# Substitutions in a nanobody against holo-[acyl-carrier-protein] synthase

The target was holo-[acyl-carrier-protein] synthase: MSIIGIGCDIIDLNRLNNVFKKFGKKFLKKILSKNELNEFLKTKNKINFIGKRFVIKEAASKSIGTGFQNGINFKSFELSHDKYGKPNIIFLKKAKKIFNKLKIKYVHVSITDEKKYIFAVIIIER

The starting nanobody, numbered sequentially rather than by an antibody scheme, was: QVQLVESGGGMVQPGGSLRLSCAASGFTLSDYDMSWVRRAPGKGPEWVSTIDRLFGSTSYADSVKGRFTISRDNAKNTLYLQMNSLKPEDTALYYCTASHHFGDLRDIGGYQYWGQGTQVTVSS

A model of the two together, with the target as the first chain:
């Protein structure tokens, strides 16, 4: 068992909120999957919800070595949580093909936030 | 291979104007957050302006707000910085950068691709 990729990212929530205020639904549809959009409607802390999904999807794209290129975009990933609130990232479409090609067995996710920043790290193991 | 080539620098008197250009090759400019960063003599790098990849939203350092305008031409894959009302304090080597970094814009350590820079000198 070996680590084959690491991705991390940090975002400024004030910057993100300014984009959200200006573009509204267009911004949501660019960042969030269909399931995440449905969940967003029920969430109280809207900008934090968007921010966590933004930062973790950036980190995920780095962990597999692609970034957002060649059909990999924000909708290639979806954030979910288990019954204890532990975050998990789901690879979709072309990102899932890369996930399978790399023979990934374990995906480790950690997200933290402090004041106006959210930080995420993803480690993938074979 | 990614390449960023700046041009349009030169010497100008205080109050004058210059327009910087940055030609990008090896990638699609609109897929990245594009920024201008400057380095004054004897100082570290300072963030100037960014146009983001999401919707082309622009941001400016307080020291240049109202005087500088960042823009891009996606068809020419080129980034611009229109600099008006130039001051001696604007004298610097100006770099074009590309990144997916959406953190604090002043934290330039996360910026991925850099050009070689173009010199702007403002003196009487």
């Amino acid at each position: 068992m070996s680590i084959i990729g690491i991705g991390c990212d940090i975002i400024d929530l004030n910057r993100l909120n300014n984009v959200f205020k200006k573009f509204g639904k267009k911004f949501l549809k660019k960042i969030l999957s269909k399931n995440e959009l449905n969940e967003f409607l029920k969430t109280k802390n809207k900008i934090n919800f968007i921010g966590k999904r933004f930062v973790i999807k950036e980190a995920a794209s780095k962990s597999i070595g692609t970034g957002f290129q060649n059909g990999i975009n924000f909708k290639s990933f979806e954030l979910s949580h288990d019954k204890y609130g532990k975050p998990n990232i789901i690879f979709l479409k072309k990102a899932k093909k890369i996930f399978n090609k790399l023979k990934i067995k374990y995906v480790h996710v950690s997200i933290t936030d402090e004041k106006k920043y959210i930080f995420a790290v993803i480690i993938i193991e074979r | 291979q990614v390449q960023l080539v700046e041009s349009g620098g030169g010497m100008v008197q205080p109050g004058g104007s210059l327009r910087l250009s940055c030609a990008a090759s090896g990638f699609t400019l609109s897929d990245y957050d594009m920024s201008w960063v400057r380095r004054a003599p004897g100082k570290g790098p300072e963030w100037v302006s960014t146009i983001d990849r999401l919707f082309g939203s622009t941001s400016y350092a307080d020291s240049v707000k109202g005087r500088f305008t960042i823009s891009r031409d996606n068809a020419k894959n080129t980034l611009y910085l229109q600099m008006n009302s130039l001051k001696p304090e604007d004298t610097a080597l100006y770099y074009c950068t590309a990144s997916h970094h959406f953190g604090d814009l002043r934290d330039i350590g996360g910026y991925q691709y850099w050009g070689q820079g173009t010199q702007v000198t403002v003196s009487s």

Every structure and outcome described here is a computed view of the interface, not a laboratory measurement.

## p.Leu105Tyr

Leu105, in the binder's CDR3 loop, rested against Arg15 on a target helix. The p.Leu105Tyr variant seemed, in the prediction, to bind about as strongly as the starting design, which remained the template for further substitutions. Tyrosine lay against the same arginine, suggesting that either an aliphatic or an aromatic side chain could cover it.

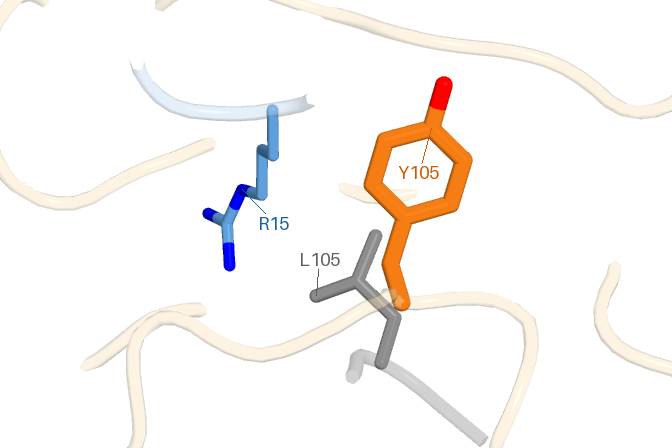
The p.Leu105Tyr site beside target Arg15, with the old side chain in gray, the new one in orange and the target residue in blue. Each close-up shows one of several predicted models, with close polar atoms joined by dashes; a bond that most other predictions lack is treated as absent in the text.

## p.Asp104Pro

Asp104 of CDR3 leaned on target Tyr117 and hydrogen-bonded to it, while lying near the like charge of target Asp12. With p.Asp104Pro in place, predicted binding was weaker than for the template. The variant could not be placed reliably on the target, so the loss of a useful hydrogen bond was only a possible explanation.

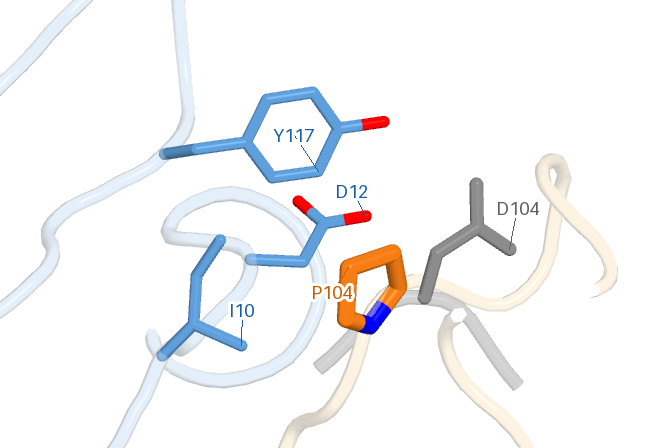
The p.Asp104Pro site with target Ile10, Asp12 and Tyr117.

## p.Gly103Asp

Gly103 of CDR3 used its backbone to hydrogen-bond to target Arg15. For p.Gly103Asp, the predicted outcome was a large loss of affinity. No dependable binding geometry emerged. Glycine fits tight spaces and unusual backbone angles, so a side chain may have crowded or distorted the loop, and an acidic one may also have been repelled by target Asp9 and Asp12.

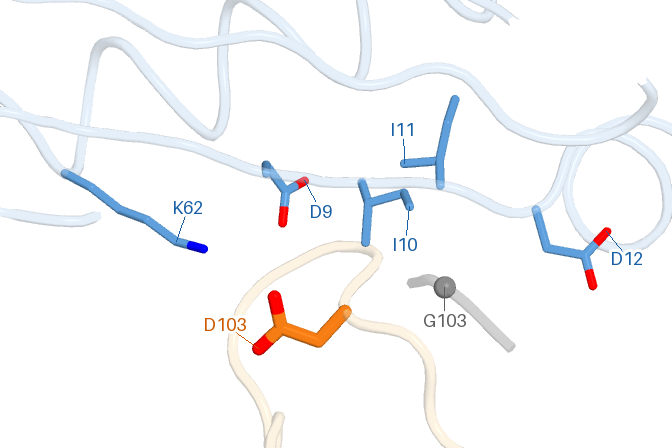
The p.Gly103Asp variant laid onto the template's pose, with target Asp9, Ile10, Ile11, Asp12 and Lys62.

## p.Leu54Asp

The binder's Leu54, in CDR2, made a nonpolar contact with the target's Phe54. Set against the template, the p.Leu54Asp variant was far inferior in modelled binding. Its position on the target was uncertain, but a carboxylate would probably have had to shed water beside the aromatic ring while offering none of leucine's hydrophobic packing.

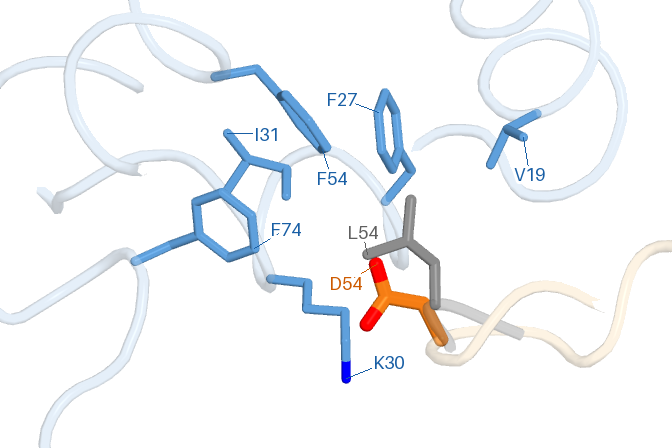
The p.Leu54Asp variant laid onto the template's pose, among target Val19, Phe27, Lys30, Ile31, Phe54 and Phe74.

## p.Gly110Phe

Gly110 of CDR3 had no consistent contact with the target. With p.Gly110Phe, the nanobody ended up with better predicted binding, and this variant became the template.

The new ring only grazed target Ile10 and Tyr117, both on strands, while binder Asp104 gained a backbone hydrogen bond to target Asp12. Such light contact suggested that part of the benefit was indirect, perhaps from steadying the loop by replacing a flexible glycine.

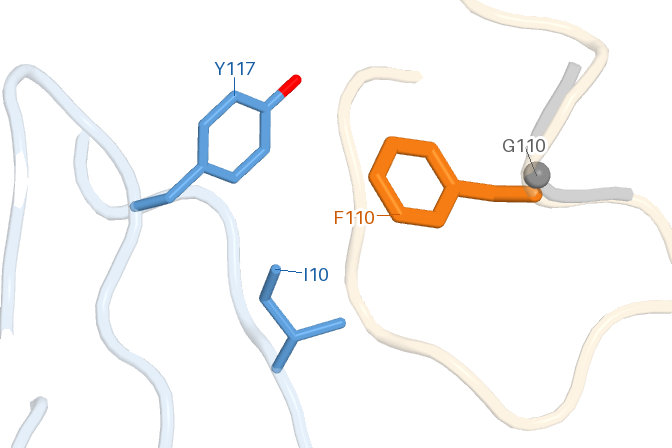
The p.Gly110Phe site with target Ile10 and Tyr117, the old binder laid onto the new pose.

## p.Asp31Ser

Asp31, in CDR1, formed a hydrogen bond to target Gln69. The p.Asp31Ser variant appeared to match the template in computed affinity and was not carried forward. Serine made no lasting contact with the target, which implied that the hydrogen bond had contributed little, as is common where water can take a partner's place.

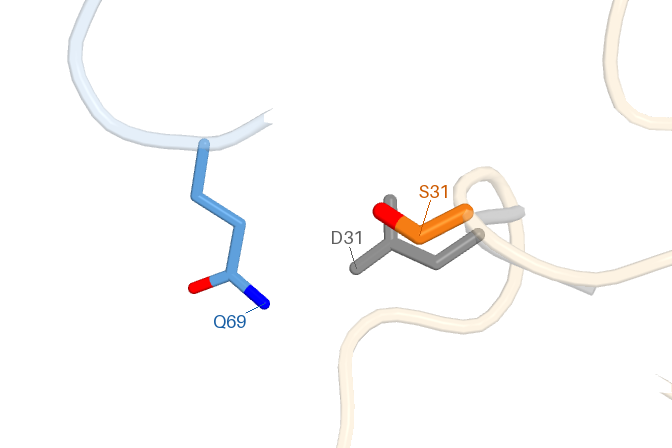
The p.Asp31Ser site with target Gln69.

## p.Phe55Val

Phe55 of CDR2 lay against a helical patch formed by target Val19, Phe23, Phe27 and Lys30. With p.Phe55Val in place, modelled binding was weaker than for the template.

Valine reached only the two target phenylalanines. Elsewhere, binder Ser57 lost a hydrogen bond to target Lys22, binder Phe102 lost contact with target Val19, and binder Asp104 lost its backbone bond to target Asp12. Binder Arg106 also came near the like charge of target Lys116. The short, branched side chain probably underfilled the patch and let the interface shift.

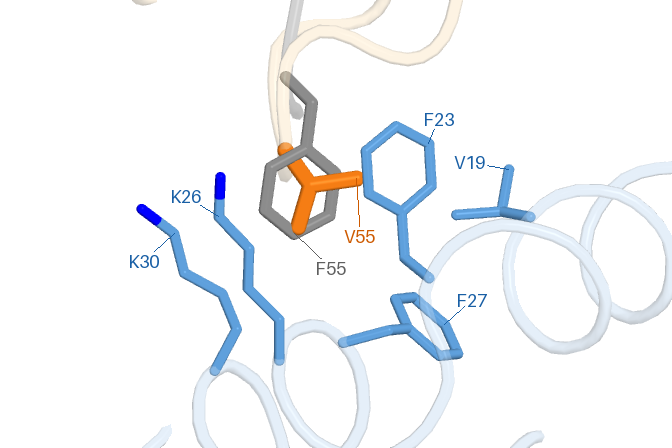
The p.Phe55Val site with target Val19, Phe23, Lys26, Phe27 and Lys30.

## p.Asp104Pro alongside Phe110

In the template carrying Phe110, binder Asp104 formed a salt bridge with target Lys116 and a backbone hydrogen bond to target Asp12, whose like charge remained close. This time the prediction for p.Asp104Pro was essentially no change in affinity, and the template kept its aspartate.

Proline sat against target Asp12 and Tyr117, and binder Phe110 settled onto target Ile10. This packing, with relief of the charge repulsion, may have offset the lost polar bonds. The cost of proline evidently depended on the rest of the loop.

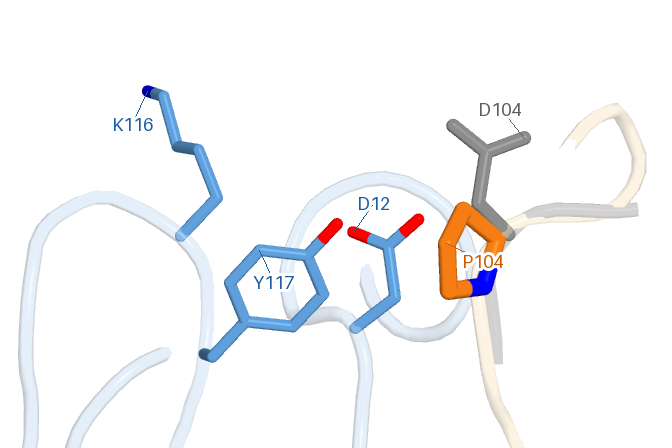
The p.Asp104Pro site with target Asp12, Lys116 and Tyr117.

## p.Asp33Trp

Asp33 of CDR1 formed a salt bridge with target Arg15. Compared with the template, the p.Asp33Trp variant was predicted to bind far more weakly, and it had no trustworthy placement. Tryptophan both removed the negative charge and added considerable bulk, and this variant alone could not separate the two effects.

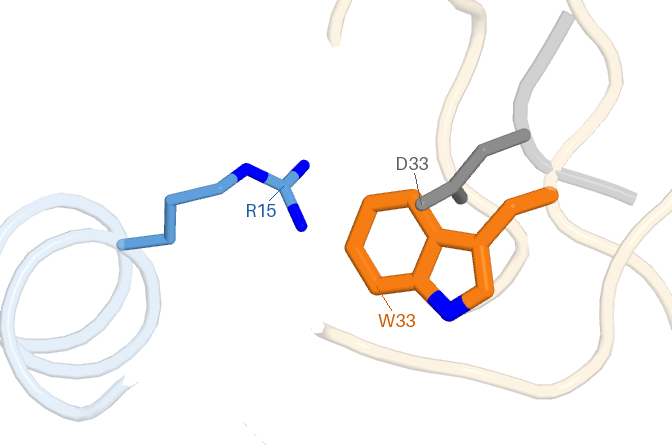
The p.Asp33Trp site with target Arg15.

## p.Asp104Leu

Binder Asp104 still paired with target Lys116 and made its backbone bond to target Asp12. As for p.Asp104Leu, the nanobody ended up binding far worse in the prediction.

The new contacts could not be established. Loss of charge seemed an insufficient explanation, since proline had been tolerated on the same template. Leucine may have been too bulky, or less able than aspartate and proline to support the local bend of the loop.

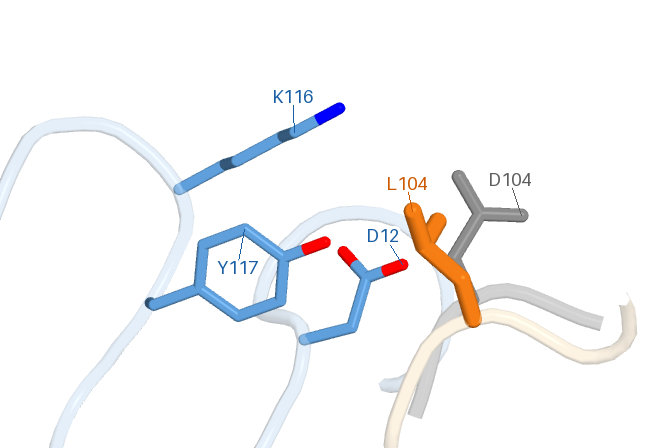
The p.Asp104Leu site with target Asp12, Lys116 and Tyr117.

## p.His101Ile

His101 of CDR3 hydrogen-bonded to Asp9 on a target strand. The p.His101Ile variant appeared, as modelled, to bind more strongly than the template and took its place, with Phe110 retained.

Isoleucine made only glancing contact with target Asp9, Ile10 and Arg15, so the contacts did not readily explain the gain. One possibility was that its β-branched side chain favored an extended backbone, helping neighboring Phe102 pair with the target strand.

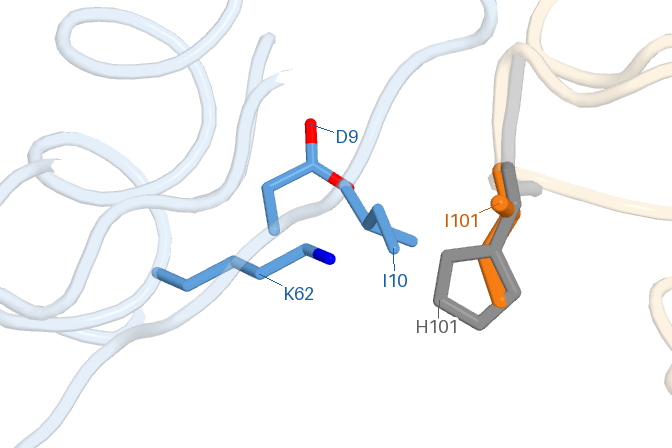
The p.His101Ile site with target Asp9, Ile10 and Lys62.

## p.Leu105Glu

Leu105 of CDR3 continued to rest against target Arg15. With p.Leu105Glu in place, binding was predicted to be weaker than for the template.

Glutamate kept that contact and even added a salt bridge to the arginine. The new pair may not have repaid the cost of desolvating a charge, particularly with binder Asp33 already serving as a partner. Together with the tolerance of tyrosine, this suggested a preference for a sizeable uncharged side chain.

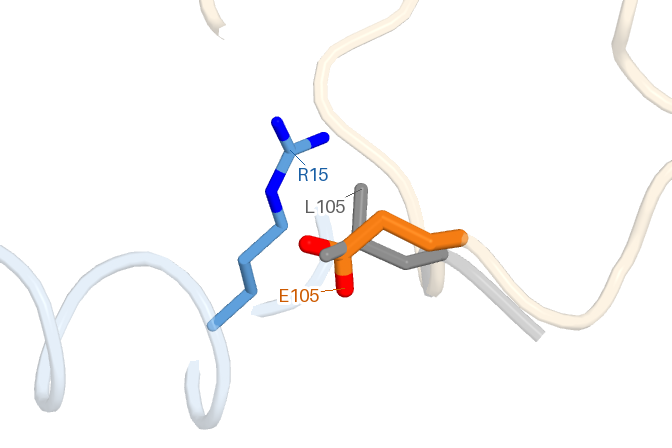
The p.Leu105Glu site with target Arg15.

## p.Asp31Asn

In this template, Asp31 of CDR1 only brushed target Gln69. The computed outcome for p.Asp31Asn was no appreciable change in affinity, so the template stood. Asparagine made an equally faint contact with Phe68 in a target loop. Like serine, it pointed to a peripheral position where the negative charge mattered little.

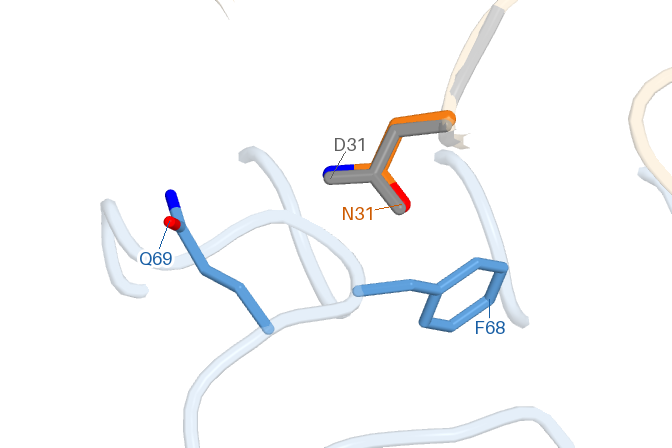
The p.Asp31Asn site with target Phe68 and Gln69.

## p.His100Arg

His100 of CDR3 lay against target Lys62. Set against the template, the p.His100Arg variant was superior in predicted binding, and Arg100 was carried forward with Ile101 and Phe110.

Arginine formed a salt bridge with Glu58 on a target helix, a residue also engaged by binder Arg53. Its length and dependable positive charge probably allowed a pairing unavailable to the shorter, mostly neutral histidine.

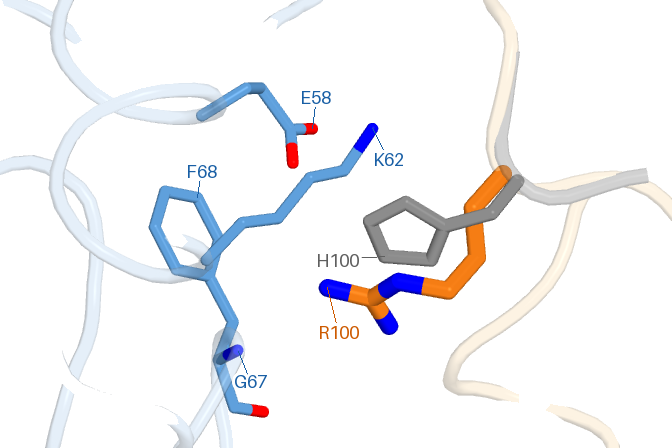
The p.His100Arg site with target Glu58, Lys62, Gly67 and Phe68.

## p.Phe102Leu

Phe102 of CDR3 nestled among target Ile11, Arg15, Leu16, Val19 and Phe54, and its backbone hydrogen-bonded to that of target Asp12. With p.Phe102Leu, the nanobody ended up with poorer modelled binding than the template.

Leucine preserved the backbone bond and most of the packing but did not reach target Val19. Firmer contact between binder Ile101 and target Ile10 apparently failed to compensate. The pocket seemed better filled by the larger aromatic ring.

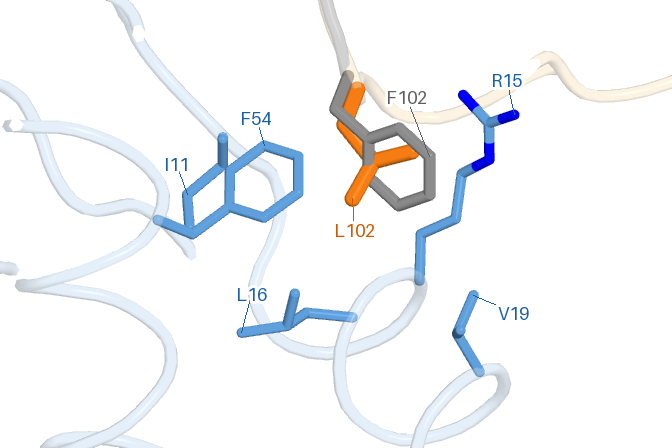
The p.Phe102Leu site with target Ile11, Arg15, Leu16, Val19 and Phe54.

## p.Asp33Thr

Asp33 of CDR1 retained its salt bridge with target Arg15. The p.Asp33Thr variant seemed, by computation, to bind far less strongly than the template, and its orientation was unresolved. Threonine is close to aspartate in size, so the lost charge offered a better common explanation than bulk for this result and that of tryptophan.

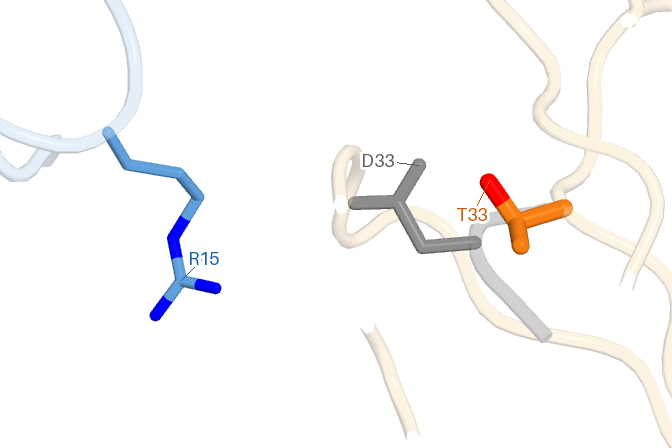
The p.Asp33Thr site with target Arg15.

## p.Phe55Gln

Binder Phe55 now touched target Val19, Phe23, Lys26, Phe27 and Lys30. With p.Phe55Gln in place, expected binding was weaker than for the template.

Glutamine contacted only target Phe23 and Phe27. Binder Leu54 also lost its packing against target Lys30, as did binder Phe102 against target Val19. A polar amide was probably a poor match for a surface of aromatic rings and the hydrocarbon stems of lysines.

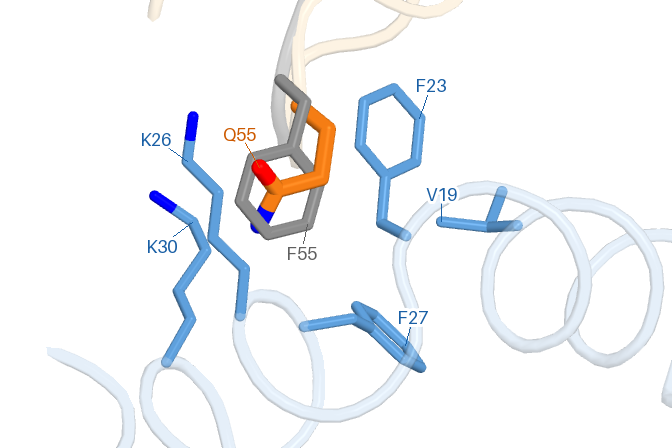
The p.Phe55Gln site with target Val19, Phe23, Lys26, Phe27 and Lys30.

## p.Phe55Leu

The p.Phe55Leu substitution replaced the same CDR2 ring on the same helical patch. Compared with the template, the variant was indistinguishable in predicted binding, and phenylalanine was retained.

Leucine lay against target Phe23, Lys26 and Phe27. Binder Leu54 and Phe102 lost the same contacts as with glutamine, so those losses alone were unlikely to explain that variant's weaker prediction. Leucine, longer than valine and less polar than glutamine, apparently covered enough of the patch.

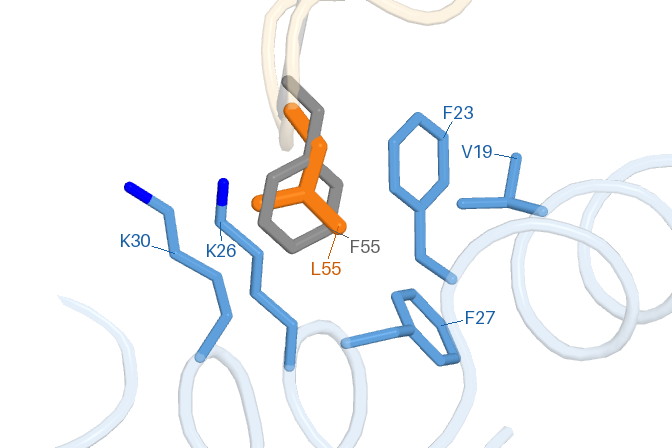
The p.Phe55Leu site with target Val19, Phe23, Lys26, Phe27 and Lys30.

## The final design and what the predictions favored

The best design overall carried p.His100Arg, p.His101Ile and p.Gly110Phe. It was predicted to bind far better than the starting nanobody, with a confidently modelled interface.

Its sequence was: QVQLVESGGGMVQPGGSLRLSCAASGFTLSDYDMSWVRRAPGKGPEWVSTIDRLFGSTSYADSVKGRFTISRDNAKNTLYLQMNSLKPEDTALYYCTASRIFGDLRDIGFYQYWGQGTQVTVSS

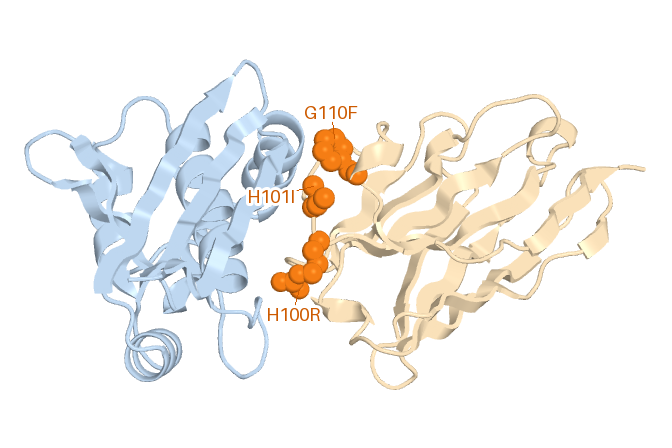
The whole final complex, with the target in pale blue, the binder in pale orange and the side chains that differ from the start as orange spheres.

The predictions favored a hydrophobic center, with binder Leu54, Phe55 and Phe102 set against the target's helices. Position 102 did better with phenylalanine than with leucine, whereas position 55 accepted either, but not the smaller valine or polar glutamine. Aspartate at position 54 was strongly disfavored.

Around that center, they favored specific charge pairs: binder Asp33 with target Arg15, and binder Arg100 with target Glu58, alongside the untested binder Arg53. A salt bridge was not a benefit in itself, since binder position 105 preferred uncharged cover for target Arg15 to glutamate. Binder position 31 was indifferent to the substitutions tried.

Along the target's strands, the favored CDR3 had isoleucine at 101, glycine at 103 and phenylalanine at 110, and kept its backbone hydrogen bonds to target Asp12 and the nearby helical Arg15. Binder position 104 suited aspartate, or proline once Phe110 was present. The changes the predictions most strongly argued against were removing the binder's charge at 33, placing an acid at 54 or 103, and putting leucine at 104.